# Side-chain substitutions in a nanobody against ribonuclease P protein

How does a binder cover greasy side chains on a surface crowded with arginine and lysine? Burying hydrocarbon is usually favorable, but stripping water from a charge costs energy unless a partner compensates. That was the problem at this site on the ribonuclease P protein component of Porphyromonas macacae, where helices, strands and loops mixed both kinds of chemistry.

Target sequence: MEPDKSPNTLTKAERLYLRDEIKDLFSNGKSFITYPLRVVYLLSDTPLQGVRCRIMVAVPKKRFKRAVKRNRIKRLIRESYRKNKHSWIAYLENNNKFAKVAFTMVGENLPDYKTIENAIKKTLYKIETQTLE

Starting nanobody: QVQLQESGGGLVQAGGSLRLSCAASGSSVLILEMGWYRQAPGKEREFVATIFIGGNTEYADSVKGRFTISRDNAKNTVYLQMNSLKPEDTAVYYCAVGTDAEDPDDDLDFYWGQGTQVTVSS

Modelled complex:
Amino acid sequence: MEPDKSPNTLTKAERLYLRDEIKDLFSNGKSFITYPLRVVYLLSDTPLQGVRCRIMVAVPKKRFKRAVKRNRIKRLIRESYRKNKHSWIAYLENNNKFAKVAFTMVGENLPDYKTIENAIKKTLYKIETQTLE
Amino acid sequence: QVQLQESGGGLVQAGGSLRLSCAASGSSVLILEMGWYRQAPGKEREFVATIFIGGNTEYADSVKGRFTISRDNAKNTVYLQMNSLKPEDTAVYYCAVGTDAEDPDDDLDFYWGQGTQVTVSS
Repeated sequence: MEPDKSPNTLTKAERLYLRDEIKDLFSNGKSFITYPLRVVYLLSDTPLQGVRCRIMVAVPKKRFKRAVKRNRIKRLIRESYRKNKHSWIAYLENNNKFAKVAFTMVGENLPDYKTIENAIKKTLYKIETQTLE
Repeated sequence: QVQLQESGGGLVQAGGSLRLSCAASGSSVLILEMGWYRQAPGKEREFVATIFIGGNTEYADSVKGRFTISRDNAKNTVYLQMNSLKPEDTAVYYCAVGTDAEDPDDDLDFYWGQGTQVTVSS
């Protein structure tokens, strides 16, 4: 693997930040909970430039008032996704699909990495197994 | 900043109905979803229902067929009509609103209400 394409890197192209894309996700997407995360996702045939999936991460300011804690939770979610995205990306490629996914922290306590990683793994598995519809 | 005010909770006998409402006020952001969660004593907060900006709805399996979520866009208000209530529906019900972030370096903002108590007696 090339160093600049490390599986642990989340590029700007892999981030969901454009308002029209966010509106599309929330207008047409499906949702579920993998505690402590709330997930909204959309699978589509509409190509994303250079990537198969864009993600966004939200940590509520009222629940976690200190920026350091919010940023740690965001890093845990992004790191877990980066380390566990490979089979998910392969799934999208094999089915010629593109995805947008929003992760929202709905848990009340500061999570550890393993808790977030288990939630991310369950999330990706659930999306992959439900696309046979 | 978005502020949320829940109302409509109370005490009701099993089989009865309640209608919760939640009004969102404050900042003029794009509201992407409005919904409800609930928390019974000693349990974690669980998803109940949401309505998305496009009008699609999602429900927890435990309430599907009994609860109906709707919104009034003119009032930025979401409603939860709860029918055929059971004692296991007893919980504090929290309004939840997801919005886009004004700062492009932020992802999504998510707001919780203060909660309204629903008690279903047998």

All structures and effects described here were predicted by computer, and none was checked in the lab. Numbering runs sequentially along each chain and follows no antibody scheme. Each mutant was built from and compared with the reference, meaning the best design up to that point.

## L30→G

This CDR1 substitution was predicted to be advantageous and became the reference. Neither leucine nor glycine kept a steady hold on the target, so contacts did not explain the gain. Glycine may have given the loop more freedom to settle.

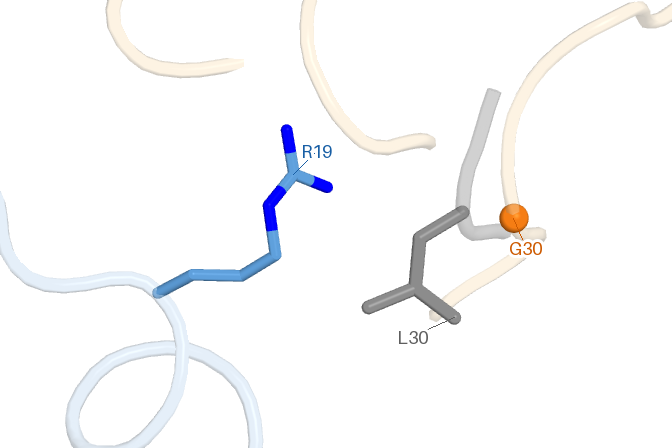
Binder L30→G near target R19, with the old side chain gray, the new one orange and target residues blue. Only one of the repeated predictions is pictured each time, with dashes for its possible hydrogen bonds; some don't hold up in repeat predictions, and the text doesn't count them.

## N56→R

Arginine at this CDR2 position was predicted to be tolerated, leaving the reference unchanged. Asparagine had hydrogen-bonded to the backbone of target G29, and the longer arginine also reached that of S27. Binder E58 gained a backbone hydrogen bond to target S31, and binder F110 met target V106, but the extra contacts brought no net benefit.

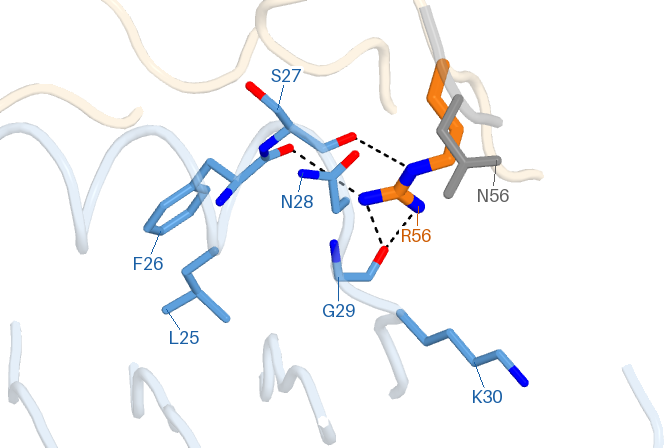
Binder N56→R beside target residues L25 through K30.

## L108→D

This CDR3 substitution was predicted to be severely damaging and was discarded. Leucine had rested against target F26 on a helix and M56 and A58 on a strand. With aspartate, no reliable binding arrangement emerged. The likely cause was a carboxylate forced onto a nonpolar patch that could not replace its lost water.

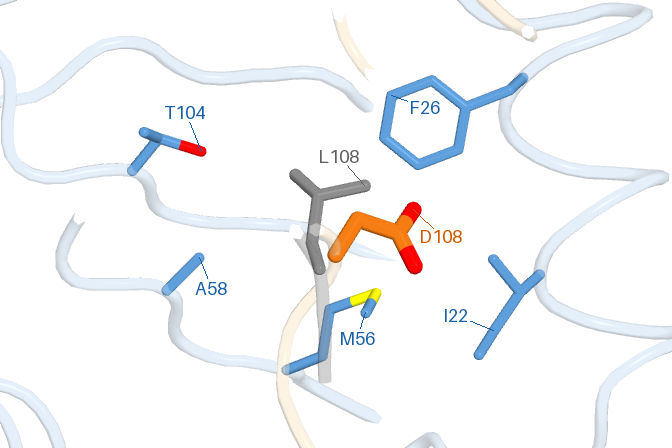
Binder L108→D, overlaid on the earlier design's pose, with target I22, F26, M56, A58 and T104.

## D100→E

Lengthening this CDR3 acid was predicted to be harmless but no improvement, so the reference stood. Aspartate had only grazed target R19. Glutamate lay against it and formed salt bridges with R19 and K23 on the same helix. Exposed ion pairs compete with water, which may explain the lack of gain.

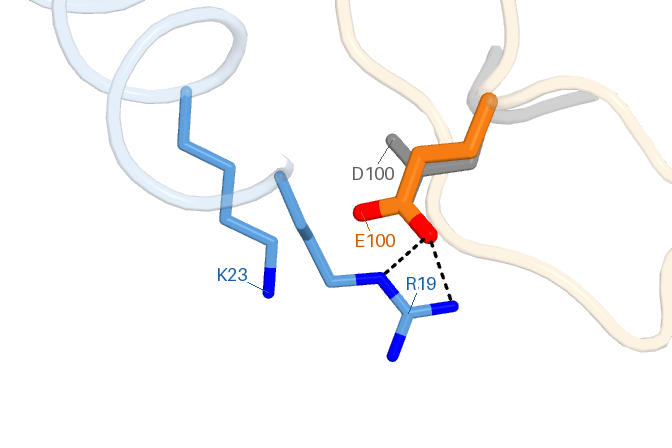
Binder D100→E with target R19 and K23.

## G54→R, N56→R and D100→E

Together these were predicted to be neutral and were not adopted. In CDR2, G54 had brushed target F26 and S27, whereas R54 leaned on S27. Binder R56 kept the backbone bond to target G29, E100 paired with target R19, and E58 gained a hydrogen bond to target S31. This edge of the site apparently had room for long side chains without rewarding them.

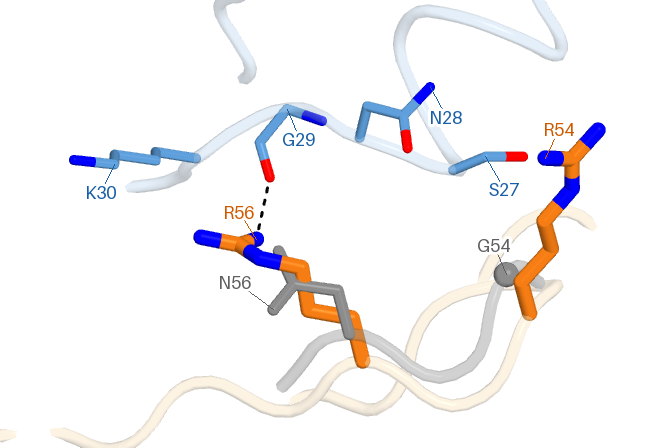
Binder N56→R and G54→R with target S27, N28, G29 and K30.

## F52→W, I53→L and G54→S

This CDR2 combination was predicted to diminish binding sharply and was rejected. Binder F52 had lain against target F26 and V40, I53 against F26 and S27, and G54 had skimmed the latter pair. The mutant could not be placed with confidence. Reshaping adjacent residues may have spoiled the fit around target F26, though no single substitution could be blamed.

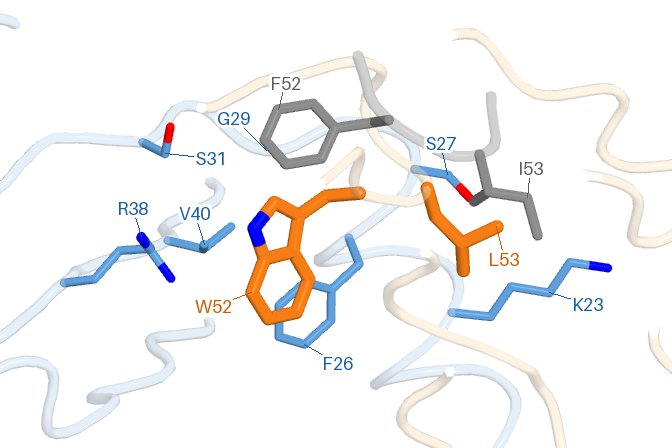
Binder F52→W and I53→L with target K23, F26, S27, G29, S31, R38 and V40.

## D106→G

Removing this CDR3 side chain was predicted to be harmful, so aspartate stayed. It had formed salt bridges with target K61 and K74, while glycine made only glancing contact with M56. Neighboring binder D107 also lost its hydrogen bond to the target V57 backbone. The acid probably anchored this stretch of loop between the lysines.

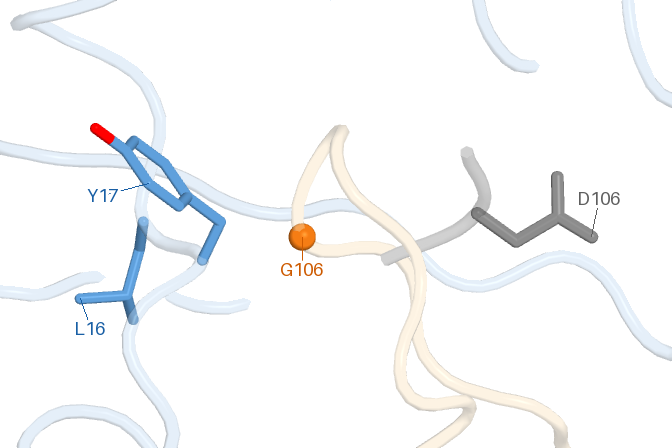
Binder D106→G, with the old binder overlaid on the new pose, near target L16 and Y17.

## F52→W

Alone, this substitution was predicted to be damaging and was dropped. Tryptophan kept phenylalanine's contacts with target F26 and V40 and added S27 and G29. Despite further gains elsewhere, binder I53 lost target S27 and framework F47 lost target I33, suggesting that the larger ring displaced its neighbors. The penalty was milder than in the CDR2 triple mutant, so tryptophan alone did not account for that result.

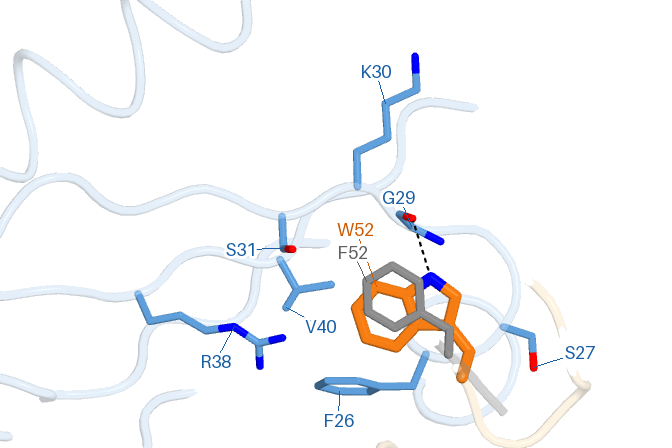
Binder F52→W among target F26, S27, G29, K30, S31, R38 and V40.

## V29→G, N56→R and D100→E

This set was predicted to boost binding, and all three substitutions entered the reference. Binder position 29, in CDR1, made no lasting contact as either valine or glycine. R56 retained the backbone bond to target G29, and E100 bridged target R19 and K23. Binder E58 gained hydrogen bonds to target S31, F110 met target V106, and framework R45 no longer sat near the like charge of target R63.

N56→R and D100→E had each been neutral, which hinted at a role for CDR1 flexibility. However, V29→G was never tried alone, so the credit belonged to the combination.

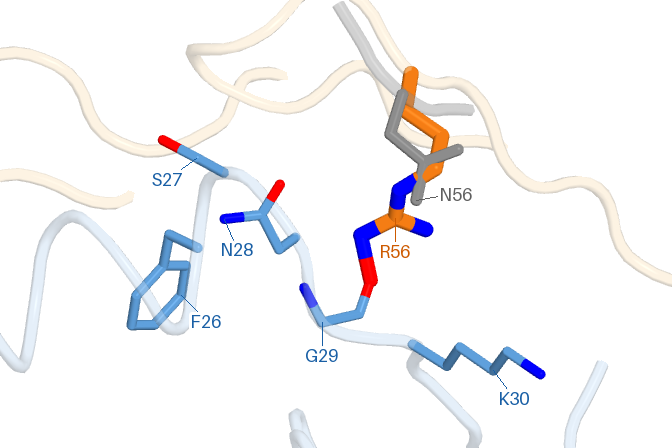
Binder N56→R with target F26, S27, N28, G29 and K30.

## D107→W

Tryptophan at this CDR3 position was predicted to be very harmful and was not kept. Aspartate had contacted target M56, and the ring added Y17 and I22. Other contacts appeared too, but binder D106 lost its salt bridge to target K61, I53 left target F26, and E58 lost a hydrogen bond to target S31. The bulk probably shifted the whole interface, while also removing an acid from basic surroundings.

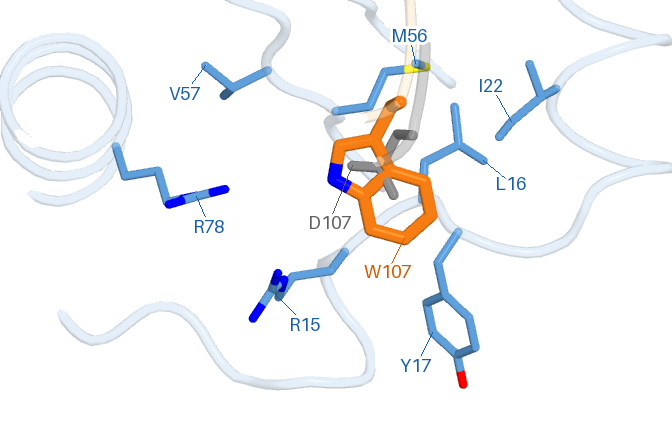
Binder D107→W with target R15, L16, Y17, I22, M56, V57 and R78.

## E58→Y

This CDR2 substitution was predicted to diminish binding, and glutamate was retained. E58 had lain along target strand residues K30 and S31, hydrogen-bonding to both the backbone and side chain of S31. Tyrosine kept only the K30 contact, and binder R56 lost its bond to target G29. The ring seemed unable to reproduce the carboxylate's hydrogen-bond geometry.

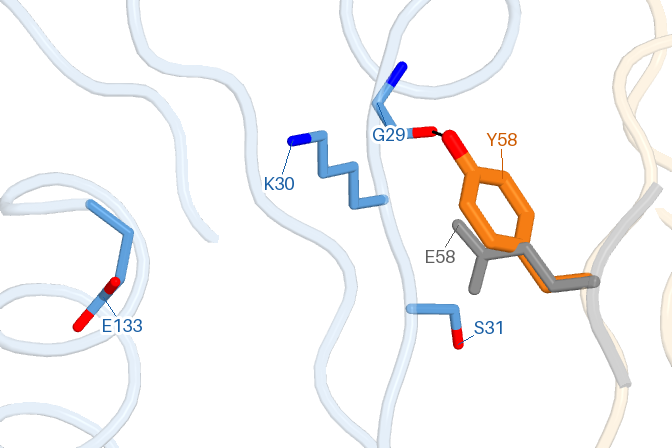
Binder E58→Y with target G29, K30, S31 and E133.

## E100→R

Reversing this charge was predicted to be damaging, so the reference held. Glutamate's salt bridges to target R19 and K23 gave way to faint contact with R19 and I22. Since aspartate and glutamate had performed alike, the sign of the charge probably mattered more than reach beside this basic helix.

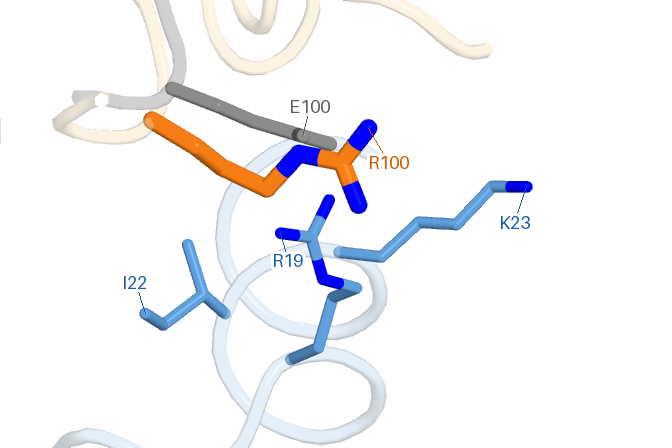
Binder E100→R with target R19, I22 and K23.

## E33→S, E58→D and L108→I

These substitutions were predicted to be highly damaging and were abandoned. In CDR1, E33 had touched target F26 and paired with R38. Binder E58 had bonded to target S31, and L108 had covered target F26, M56 and A58. No trustworthy pose remained. A lost charge, a shorter acid or a differently branched hydrophobe could each have contributed.

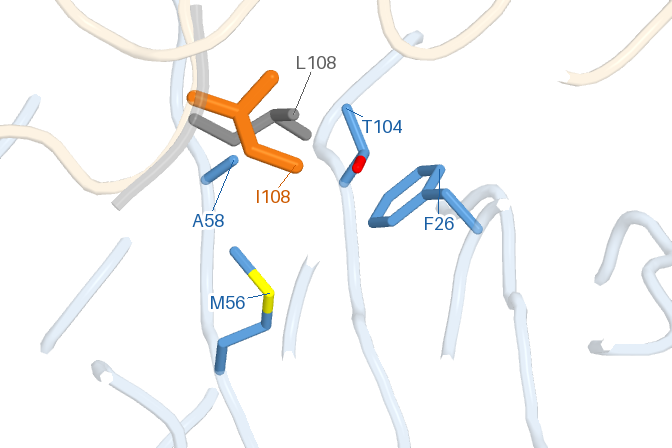
Binder L108→I with target F26, M56, A58 and T104.

## D106→W

This substitution was predicted to diminish binding greatly and was rejected. Tryptophan lay against target R15 in place of the salt bridges to K61 and K74. Binder D107 picked up target K74 but lost M56. With glycine also unfavorable here, the missing carboxylate was the likely common cause, and bulk may have added to the penalty.

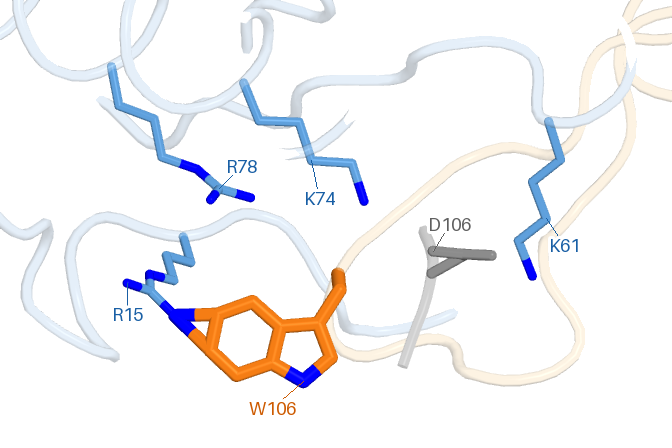
Binder D106→W with target R15, K61, K74 and R78.

## G98→T

Threonine at this CDR3 position was predicted to be strongly helpful and joined the reference. Glycine had made no persistent contact, whereas threonine pressed against target F26. A small branched side chain plausibly filled a gap beside that ring, and may also have stiffened the base of the loop.

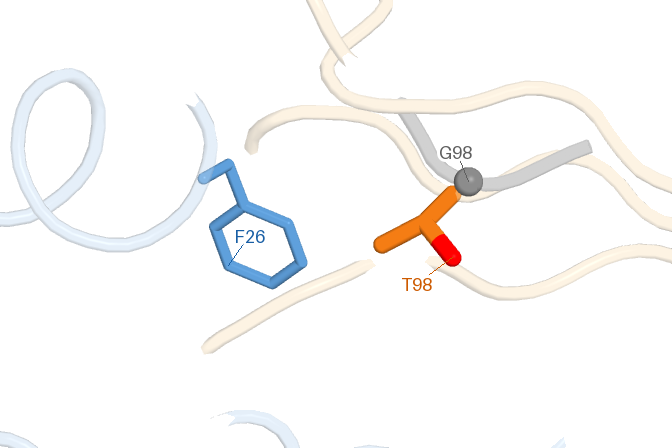
Binder G98→T against target F26.

## L32→I, D105→E and D109→Q

This trio was predicted to be very harmful and was not carried forward. In CDR1, isoleucine kept leucine's contact with target F26 but lost I22. In CDR3, D105 had grazed target K74 and E105 found no steady partner, while Q109 still touched target K61 without aspartate's salt bridge. Binder F52 also lost target V40, and I53 lost target F26 and S27. Poorer packing and weaker charge pairing were both plausible causes, but could not be separated.

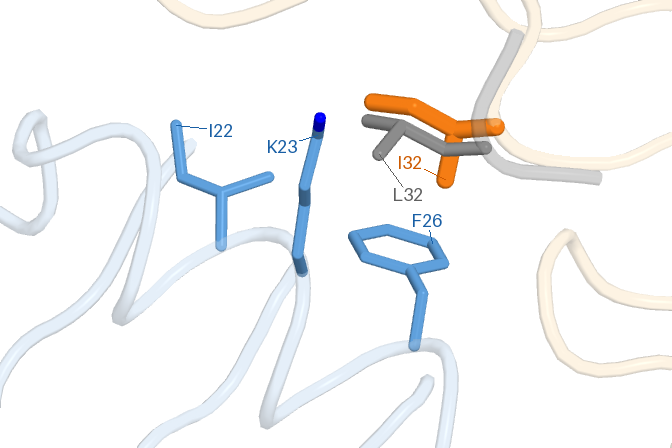
Binder L32→I with target I22, K23 and F26.

## The resulting design and what the target favored

The best design carried V29→G, L30→G, N56→R, G98→T and D100→E. It had a confidently modelled interface and was predicted to be far better than the starting nanobody.

Final nanobody: QVQLQESGGGLVQAGGSLRLSCAASGSSGGILEMGWYRQAPGKEREFVATIFIGGRTEYADSVKGRFTISRDNAKNTVYLQMNSLKPEDTAVYYCAVTTEAEDPDDDLDFYWGQGTQVTVSS

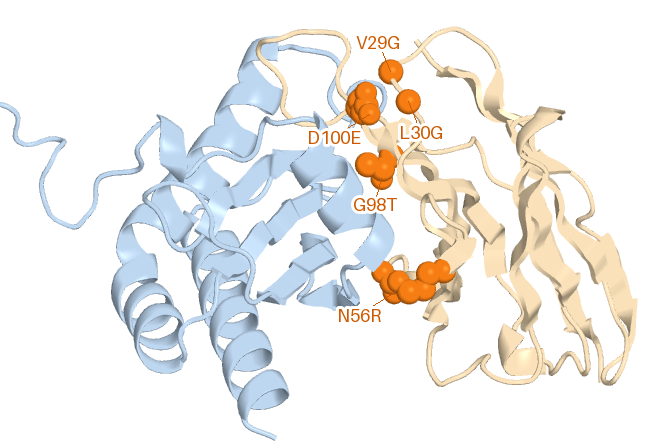
The whole final complex, with the target pale blue, the binder pale orange and side chains that differ from the start as orange spheres.

The predictions favored a close, largely nonpolar fit around target F26, supplied by binder L32, F52, I53, T98 and L108. L108 also covered target M56 and A58, while binder F110 and W112 extended the packing over target P60 and V106.

Around that core, they favored acids facing basic residues. Binder E33 paired with target R38, E100 with R19, D106 with K61 and K74, D107 with R15 and R78, and D109 with K61. Binder E58 supplied hydrogen bonds to target S31. Position 56 accepted asparagine or arginine, and the best design had glycines at the noncontacting positions 29 and 30.

The predictions argued against an acid at binder position 108, a positive charge at 100, loss of the acid at 106, and aromatic replacements for E58, D106 or D107. Even enlarging F52 to tryptophan was unfavorable. Filling a small gap while preserving neighboring contacts fared better than adding bulk to touch more of the target.